# Minibinder variants against a bacterial MIP18 family-like domain-containing protein

The target was a MIP18 family-like domain-containing protein from bacteria.

Target sequence: MEEKPGSNRPIWLSETTHPELSTELKTKLSEIVDPEIGFNIIQLGLVRNVTLDDERAIIKMILTTPFCPYGPSMLEETRVKAEEALGRPTSIDFGVDPWDFSMVEEGLMDDWGLY

Starting binder sequence: SEIMRLLGMLSEQDAKNARLLVRMMRRIFRRNPLRRAMELSRRLLERMVSQMSPRSARIVRRIHDIAMRRLKNQ

In silico complex, binder last:
Amino acid sequence: MEEKPGSNRPIWLSETTHPELSTELKTKLSEIVDPEIGFNIIQLGLVRNVTLDDERAIIKMILTTPFCPYGPSMLEETRVKAEEALGRPTSIDFGVDPWDFSMVEEGLMDDWGLY
Amino acid sequence: SEIMRLLGMLSEQDAKNARLLVRMMRRIFRRNPLRRAMELSRRLLERMVSQMSPRSARIVRRIHDIAMRRLKNQ
């Protein structure tokens, strides 16, 4: 029996340096839903990297489209929830790299009703 | 159903991606005005098919057309 190759989401640097905090962060950020698509930012693979040390955290994040009117509020919500989860000042490094379907988390196929 | 028949004509990976596209379309149409939903759905389609063979792209475009039609009638 074979497992599927790993998830399409990026591996964050913080998963190596702070694995427990990274798990907590992922859970917290899963609460943030892209209001146009209806999937959360972790499912969509929008959080590209996380780095942190004792002083602060930096979250590299993109959007499915850079012209989304909800982008600024999603970025700020991400910052606030991350600060809460990590217990340290957190900033967002907003990326302009294009989003792509390969970034979407495996398993999103469980709930569809068009057949 | 026609969508299921078309999915059967795709590789396992392409069918998985097509199902994801339709699921995203369903959510988009629930959360957005019709014109915006159609725009977003077409952008997602083009991103997906740009990574496919021409044959898979044609099949996925047909799946998208059918799904779009059903969602516009809701």

All structures and outcomes below were predicted by computation, and none was measured.

## Contacts around the target's Glu36, Phe101 and C-terminal tail

Round 1 changed binder Arg19 to Met and Arg36 to Gln. Arg19 had grazed target Met109, while Arg36 had formed a salt bridge with target Glu36. Applied to the starting design, the pair was predicted to disfavor binding and was dropped. Neither new residue kept a steady contact, the binder shifted, and its Lys16 lost a salt bridge with target Glu106. Removing the charge opposite Glu36 was a plausible cause, though it was not tested alone.

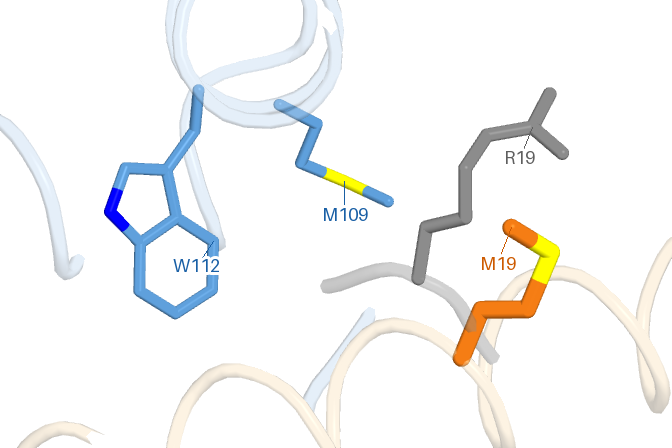
Arg19 to Met, with the old side chain in gray, the new one in orange, and target Met109 and Trp112 in blue. The close-ups each come from a single predicted structure, whose polar contacts are dashed; only those that persist from model to model count as bonds in the text.

Round 2 changed Ser1 to Ile and Arg70 to Tyr, at binder positions that had only brushed target Tyr115 and Leu114, respectively. The variant's predicted affinity was far lower than that of the running best, still the starting design. It could not be placed reliably on the target, a result that such marginal contacts did not explain.

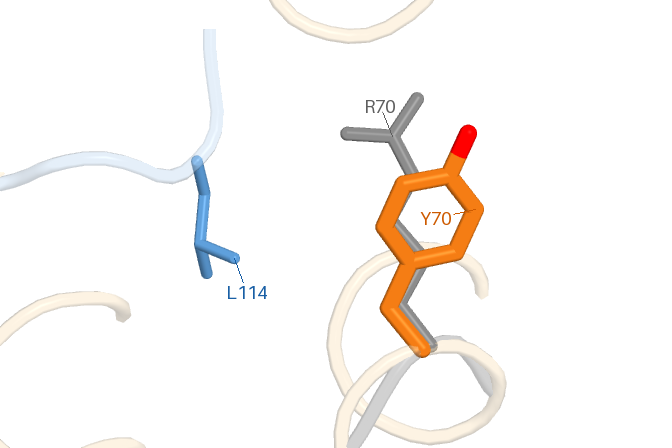
Arg70 to Tyr near target Leu114, with the variant overlaid on the earlier design's pose.

Round 3 combined Ser1 to Phe with Arg47 to Tyr. Binder Ser1 had lain at the edge of target Tyr115, while Arg47 had hydrogen-bonded to the backbone of target Thr64 and rested against Trp99 and Phe101. Given these mutations, the binder was expected to bind far worse. No dependable binding mode emerged. A rigid ring may have fitted poorly where the flexible arginine had lain, although Phe1 could also have contributed.

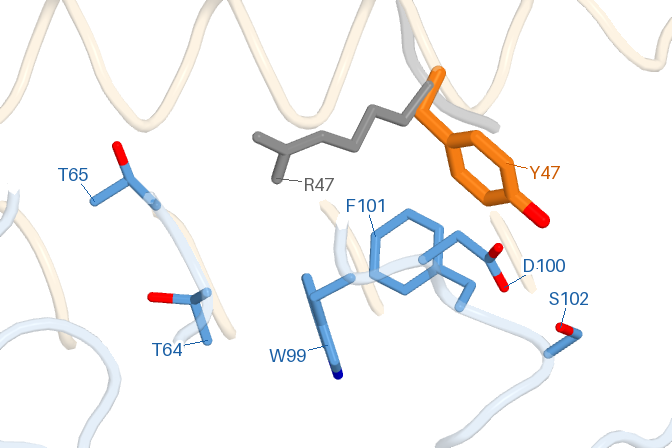
Arg47 to Tyr beside target Thr64, Trp99 and Phe101.

Round 4 changed only Leu21 to Arg, in binder helix 2, where the leucine had lightly touched target Phe101. In the prediction, this made the binder much poorer and left its position on the target uncertain. Since the leucine had made so little contact, it may have served the binder's own hydrophobic packing, which a charge would disturb.

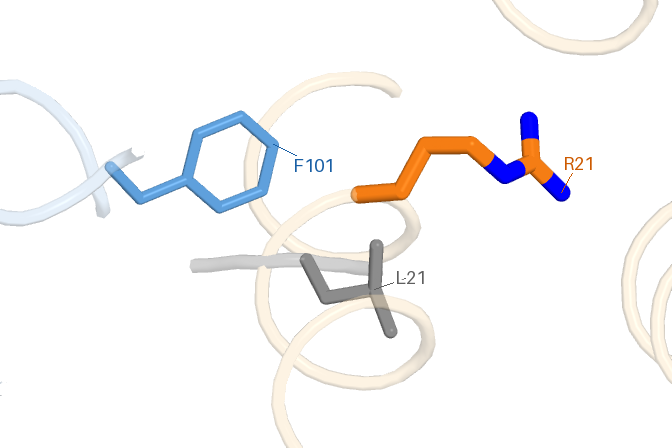
Leu21 to Arg near target Phe101.

## The target's Ile37 loop and neighboring aromatic residues

Round 5 changed binder Arg27 to Asn. The arginine had hydrogen-bonded to the backbone of target Gly38 and lain against Phe39. The variant was expected to bind more tightly than the starting design and became the running best. Asn27 bonded to the backbone of target Ile37, and binder Met24 gained packing against the same residue, although Lys16 lost contact with target Met109. The shorter polar side chain probably let helix 2 settle more snugly against this loop.

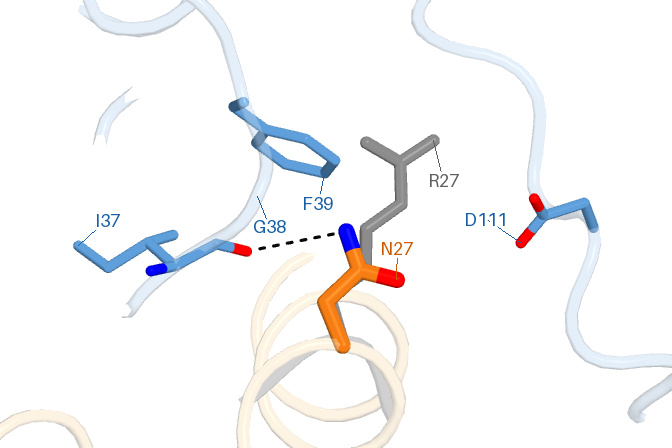
Arg27 to Asn beside target Ile37, Gly38 and Phe39.

Round 6 changed Leu44 to Ile in binder helix 3, where the leucine had contacted target Trp99 and Phe101. Applied to the running best, the mutation was computed to disfavor binding. Ile44 kept target Phe101 and reached Ile37 but lost Trp99. Isoleucine branches closer to the backbone than leucine, a shape that may have covered the two aromatic rings less well.

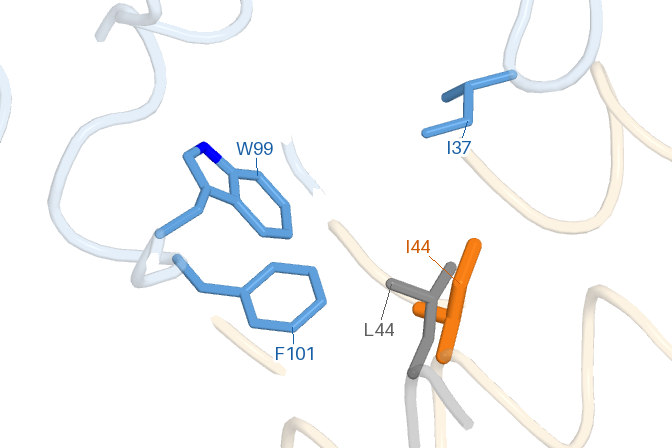
Leu44 to Ile among target Ile37, Trp99 and Phe101.

Round 7 paired Ile3 to Leu with Leu21 to Tyr. Binder Ile3 had rested on target Trp112, and Leu21 had just reached target Phe101. Modelled affinity was lower than that of the running best. Leu3 added target Leu114 and Tyr21 packed against Phe101, but binder Leu44 lost that ring and Arg47 lost its hydrogen bond to target Thr64. The bulkier tyrosine may have gained its contact at the expense of helix 3.

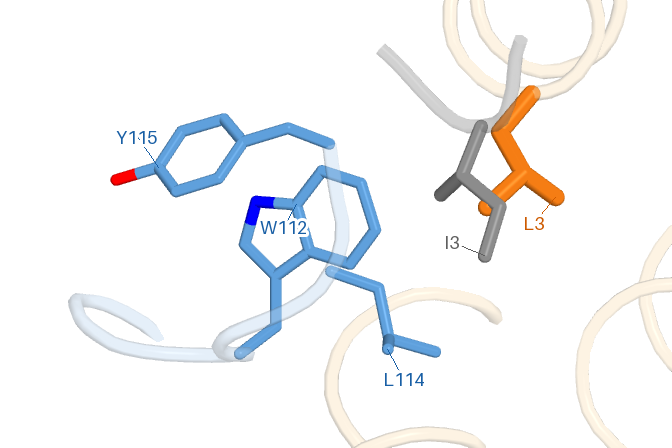
Ile3 to Leu near target Trp112, Leu114 and Tyr115.

Round 8 changed binder Leu40 to Phe and Arg43 to Thr. Leu40 had lain against target Glu36, and Arg43 had skimmed target Thr65. With both mutations, the binder was predicted to bind about as well as before, and neither was kept. Phe40 added target Ile37, whereas Thr43 made no lasting contact and binder Arg47 lost its packing against target Trp99. Gains and losses may have cancelled.

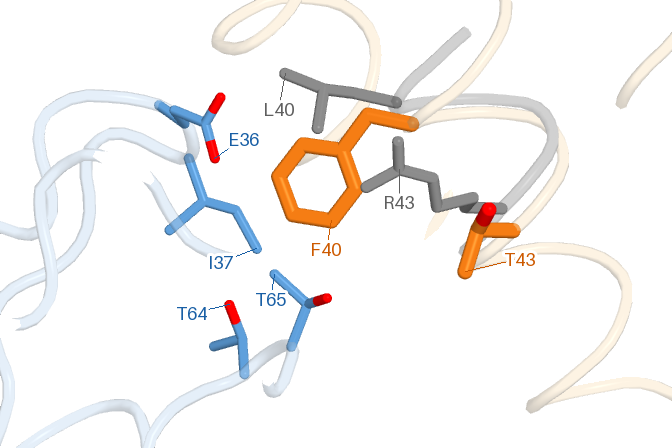
Leu40 to Phe and Arg43 to Thr beside target Glu36, Ile37, Thr64 and Thr65.

Round 9 combined Arg19 to Trp with Met24 to Ala. Binder Arg19 had grazed target Tyr115, while Met24 had nestled among target Ile37, Phe39, Trp99 and Phe101. The pair made predicted binding far worse, and no credible complex formed. Alanine probably left a gap in this hydrophobic cluster, though the tryptophan's effect could not be separated.

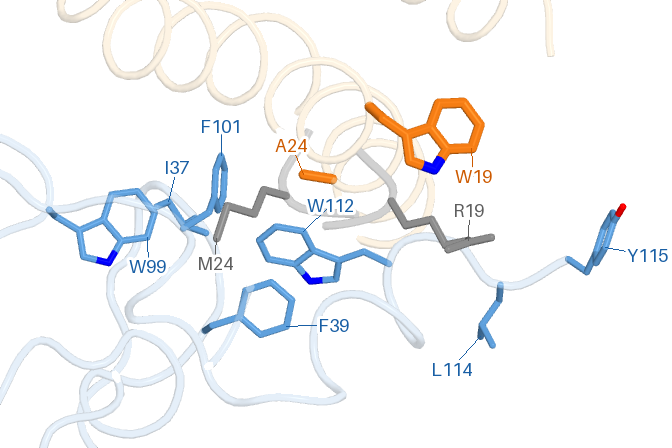
Met24 to Ala and Arg19 to Trp, with target Ile37, Phe39, Trp99, Phe101 and Tyr115.

Round 10 changed binder Met4 to Ile and Arg47 to Tyr. Met4 had contacted target Tyr115; Arg47 had lain along target Trp99 and bonded to its backbone and that of Thr64. The variant was expected to bind far more weakly than the running best. As in round 3, it had no reliable placement, which cast suspicion on the shared Tyr47 without isolating it.

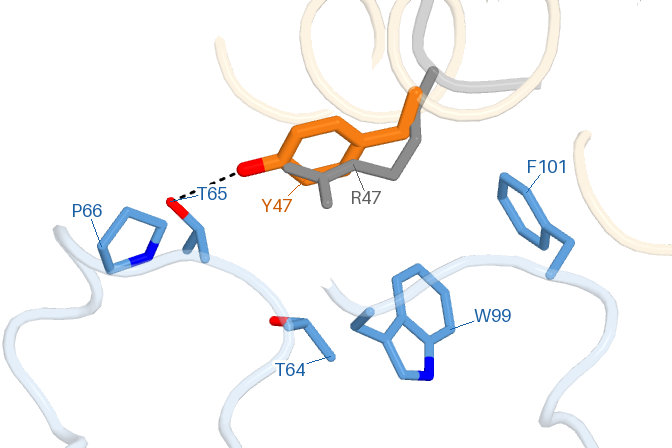
Arg47 to Tyr near target Thr64, Pro66, Trp99 and Phe101.

Round 11 paired Lys16 to Asn with Gln51 to Arg. Binder Lys16 had no stable contact in the running best, and Gln51 had hydrogen-bonded to target Asp100. The mutations were computed to be roughly binding-neutral and were not retained. Asn16 touched target Met109, and Arg51 formed salt bridges with target Glu3 and Asp100. These charge pairs may have done little more than replace interactions with water.

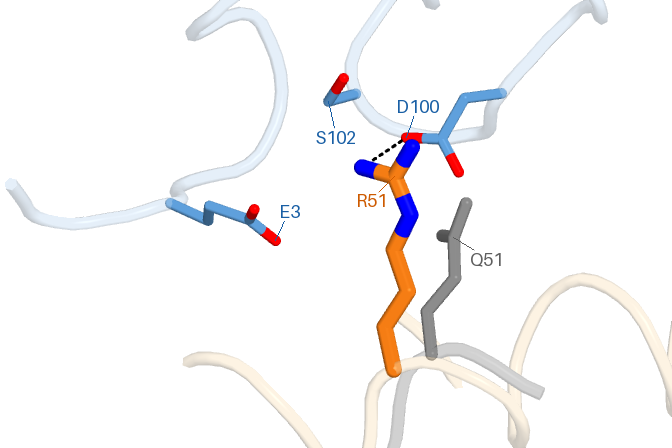
Gln51 to Arg beside target Glu3, Asp100 and Ser102.

## The binding faces of helices 2 and 3

Round 12 changed binder Arg43 to Tyr and Leu44 to Phe. Arg43 had made only glancing contact with target Thr65, and Leu44 had sat against target Trp99 and Phe101. Predicted affinity was far higher, and the variant, which also carried Asn27, became the running best. The binder shifted, with Tyr43 lying against target Thr65 and Pro66, and Phe44 spanning target Ile37, Thr64, Trp99 and Phe101. Broader aromatic packing apparently outweighed the lost bond between binder Arg47 and target Thr64, but neither mutation could be credited alone.

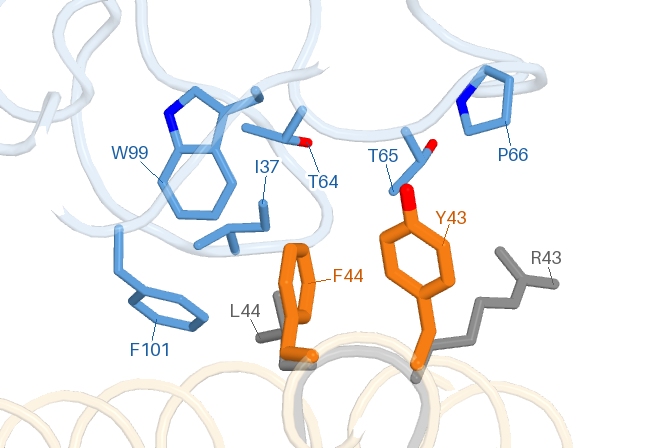
Leu44 to Phe and Arg43 to Tyr among target Ile37, Thr64, Thr65, Pro66, Trp99 and Phe101.

Round 13 combined Arg26 to Lys with Arg31 to Ile. Binder Arg26 had lacked a steady partner, while Arg31 had bonded to the backbone of target Pro35 and touched Gly38. Given this pair, the binder was expected to bind worse. Lys26 reached target Leu114, and Ile31 packed against target Glu36 and Ile37. An isoleucine side chain cannot donate a hydrogen bond, and the added packing may not have repaid that loss.

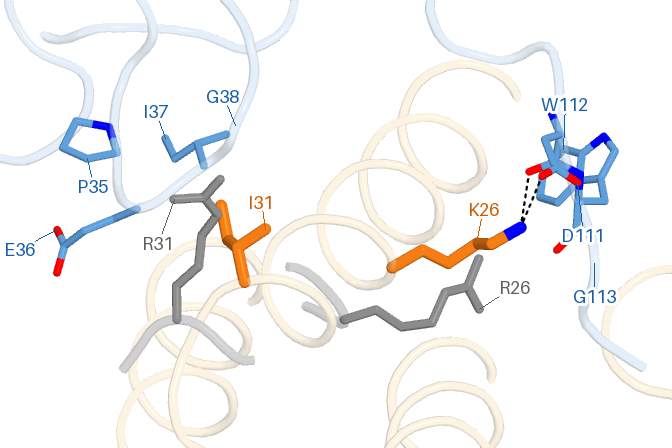
Arg31 to Ile and Arg26 to Lys, with target Pro35 through Gly38 and Asp111 through Gly113.

Round 14 changed only binder Leu40 to Tyr, at a position that had rested against target Glu36. The mutation made modelled binding far worse. Tyr40 hydrogen-bonded to Glu36 and reached target Thr65, but binder Tyr43 lost target Pro66 and Gln51 lost its bond to target Asp100. Phenylalanine had been tolerated here alongside Thr43, so the hydroxyl or crowding with Tyr43 seemed a likelier cause than the ring itself.

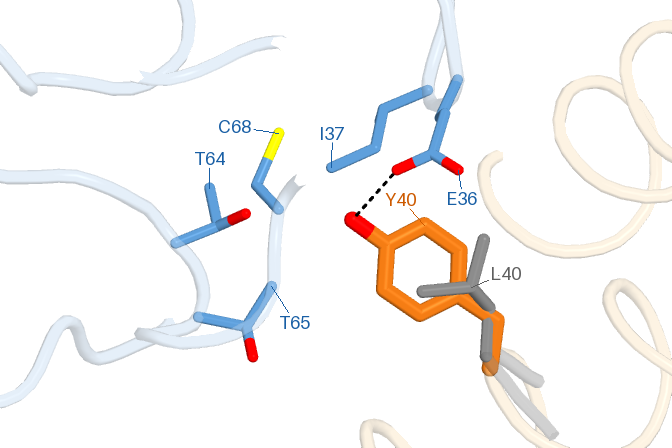
Leu40 to Tyr beside target Glu36, Ile37 and Thr65.

Round 15 changed binder Leu20 to Phe and Arg26 to Phe. Leu20 had contacted target Phe101, Val104, Met109 and Trp112, whereas Arg26 had no persistent contact. The variant was expected to bind about as tightly as the running best and was set aside. Phe20 exchanged target Trp112 for Phe39 and Leu108, and Phe26 found no partner. This hydrophobic patch seemed to accept a larger side chain without rewarding it.

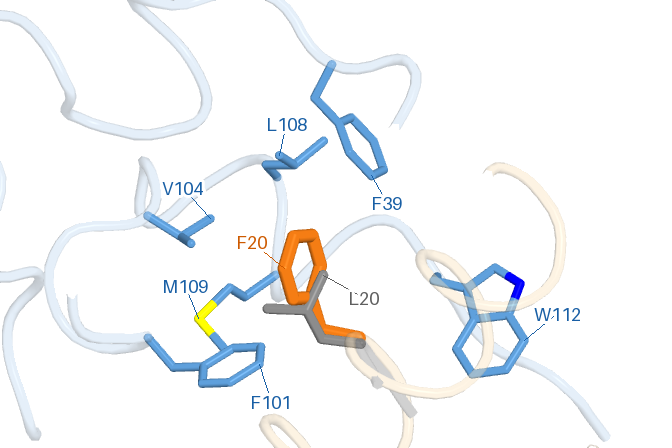
Leu20 to Phe among target Phe39, Phe101, Val104, Leu108, Met109 and Trp112.

## The target's N-terminus and the loops around Glu36 and Asp100

Round 16 paired Gln13 to Ser with Gln51 to Gly. Binder Gln13 had touched target Pro5, and Gln51 had bonded to target Asp100. Applied to the running best, the pair was predicted to be about neutral and was not kept. Ser13 contacted target Glu2, Gly51 had no steady partner, and binder Arg23 gained a salt bridge with target Asp111. The Gln51 hydrogen bond thus appeared dispensable, or readily offset.

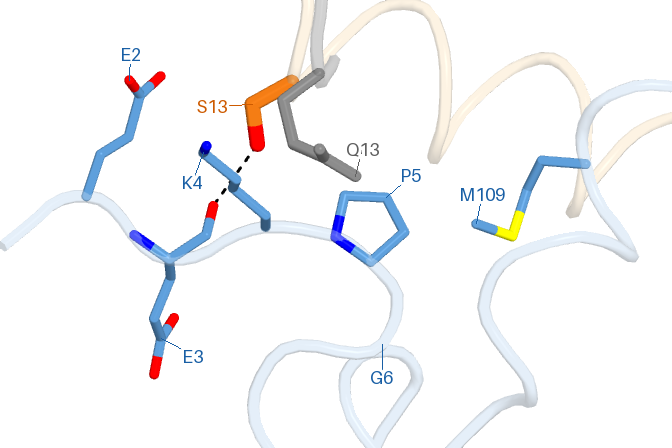
Gln13 to Ser near target Glu2, Lys4 and Pro5.

Round 17 changed binder Gln13 to His and Asn32 to Tyr. Gln13 had lain against target Pro5, while Asn32, in the loop between helices 2 and 3, had packed against target Glu36 and bonded to its backbone. Computed affinity was far lower than that of the running best, and the complex was poorly defined. Since position 13 had tolerated serine, the bulky replacement for Asn32 was the more plausible cause, though unproven.

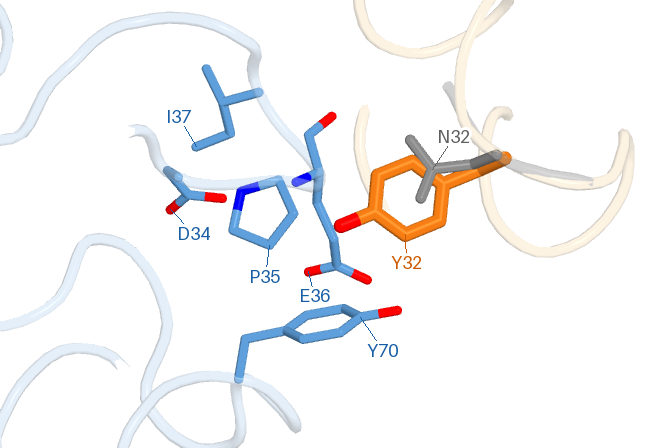
Asn32 to Tyr near target Pro35, Glu36 and Ile37, with the variant overlaid on the earlier design's pose.

Round 18 combined Arg47 to Val with Gln51 to Lys. Binder Arg47 had bonded to the backbone of target Trp99, and Gln51 to target Asp100. With these mutations, the binder was predicted to bind better, and both joined the running best. Val47 packed against target Asp100 and Phe101, Lys51 formed a salt bridge with Asp100, and binder Arg23 gained one with target Asp111. Compact packing beside a complementary charge probably suited this loop, although round 11 suggested that the charge alone might not suffice.

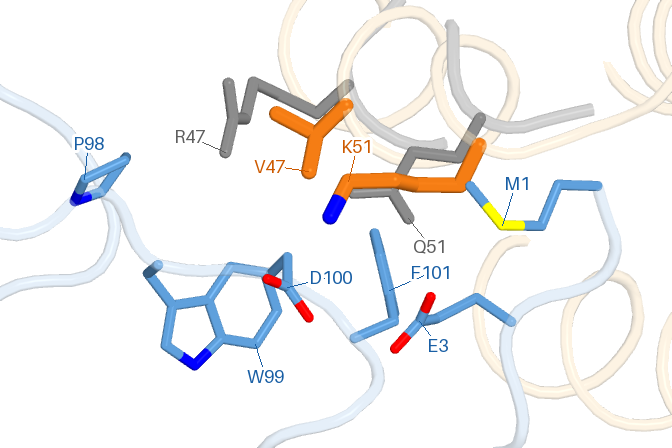
Arg47 to Val and Gln51 to Lys beside target Trp99, Asp100 and Phe101.

Round 19 changed binder Arg23 to Lys and Phe44 to His. Arg23 had lain against target Phe39 and paired with Asp111; Phe44 had contacted target Ile37, Thr64, Trp99 and Phe101. Together, the mutations made predicted binding far worse. Lys23 traded the salt bridge for a bond to the backbone of target Leu108, His44 lost Ile37, and binder Val47 lost its packing. A polar ring probably suited the hydrophobic site poorly, and the missing salt bridge may have added to the cost.

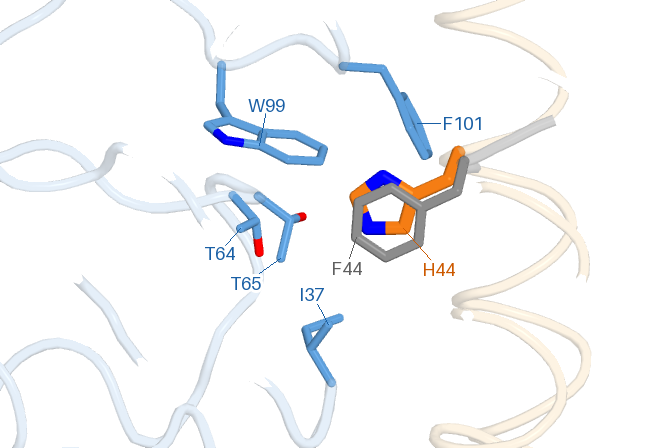
Phe44 to His among target Ile37, Thr64, Trp99 and Phe101.

## The interface as a whole

The best design was the round 18 variant, carrying Arg27 to Asn, Arg43 to Tyr, Leu44 to Phe, Arg47 to Val and Gln51 to Lys. It was predicted to bind far better than the start, and its interface was modelled with confidence.

Final binder sequence: SEIMRLLGMLSEQDAKNARLLVRMMRNIFRRNPLRRAMELSRYFLEVMVSKMSPRSARIVRRIHDIAMRRLKNQ

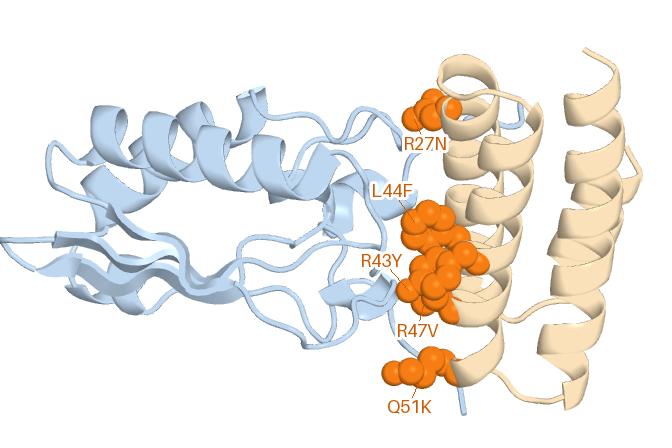
The final complex, with the target in pale blue, the binder in pale orange and the side chains that differ from the start as orange spheres.

The predictions favored a hydrophobic center, with binder Leu20, Met24, Phe44 and Met48 covering target Ile37, Phe39, Trp99 and Phe101. On binder helix 3, they preferred two pairs: aromatic Tyr43 with Phe44, extending the packing to target Thr65 and Pro66, and compact Val47 with positive Lys51 beside target Asp100. Around this center, the best design used polar side chains. Binder Asn27, Arg31 and Asn32 bonded to the target backbone from Pro35 to Ile37, while Arg36 and Arg23 paired with target Glu36 and Asp111. Only Asn27 showed its benefit as a single mutation.

Tested singly, arginine at binder position 21, tyrosine at 40 and isoleucine at 44 were disfavored. With less certainty, because the mutations came in pairs, the predictions also argued against shrinking Met24, placing tyrosine at 21, 32 or 47, putting histidine at 44, or replacing the arginines at 23, 31 and 36.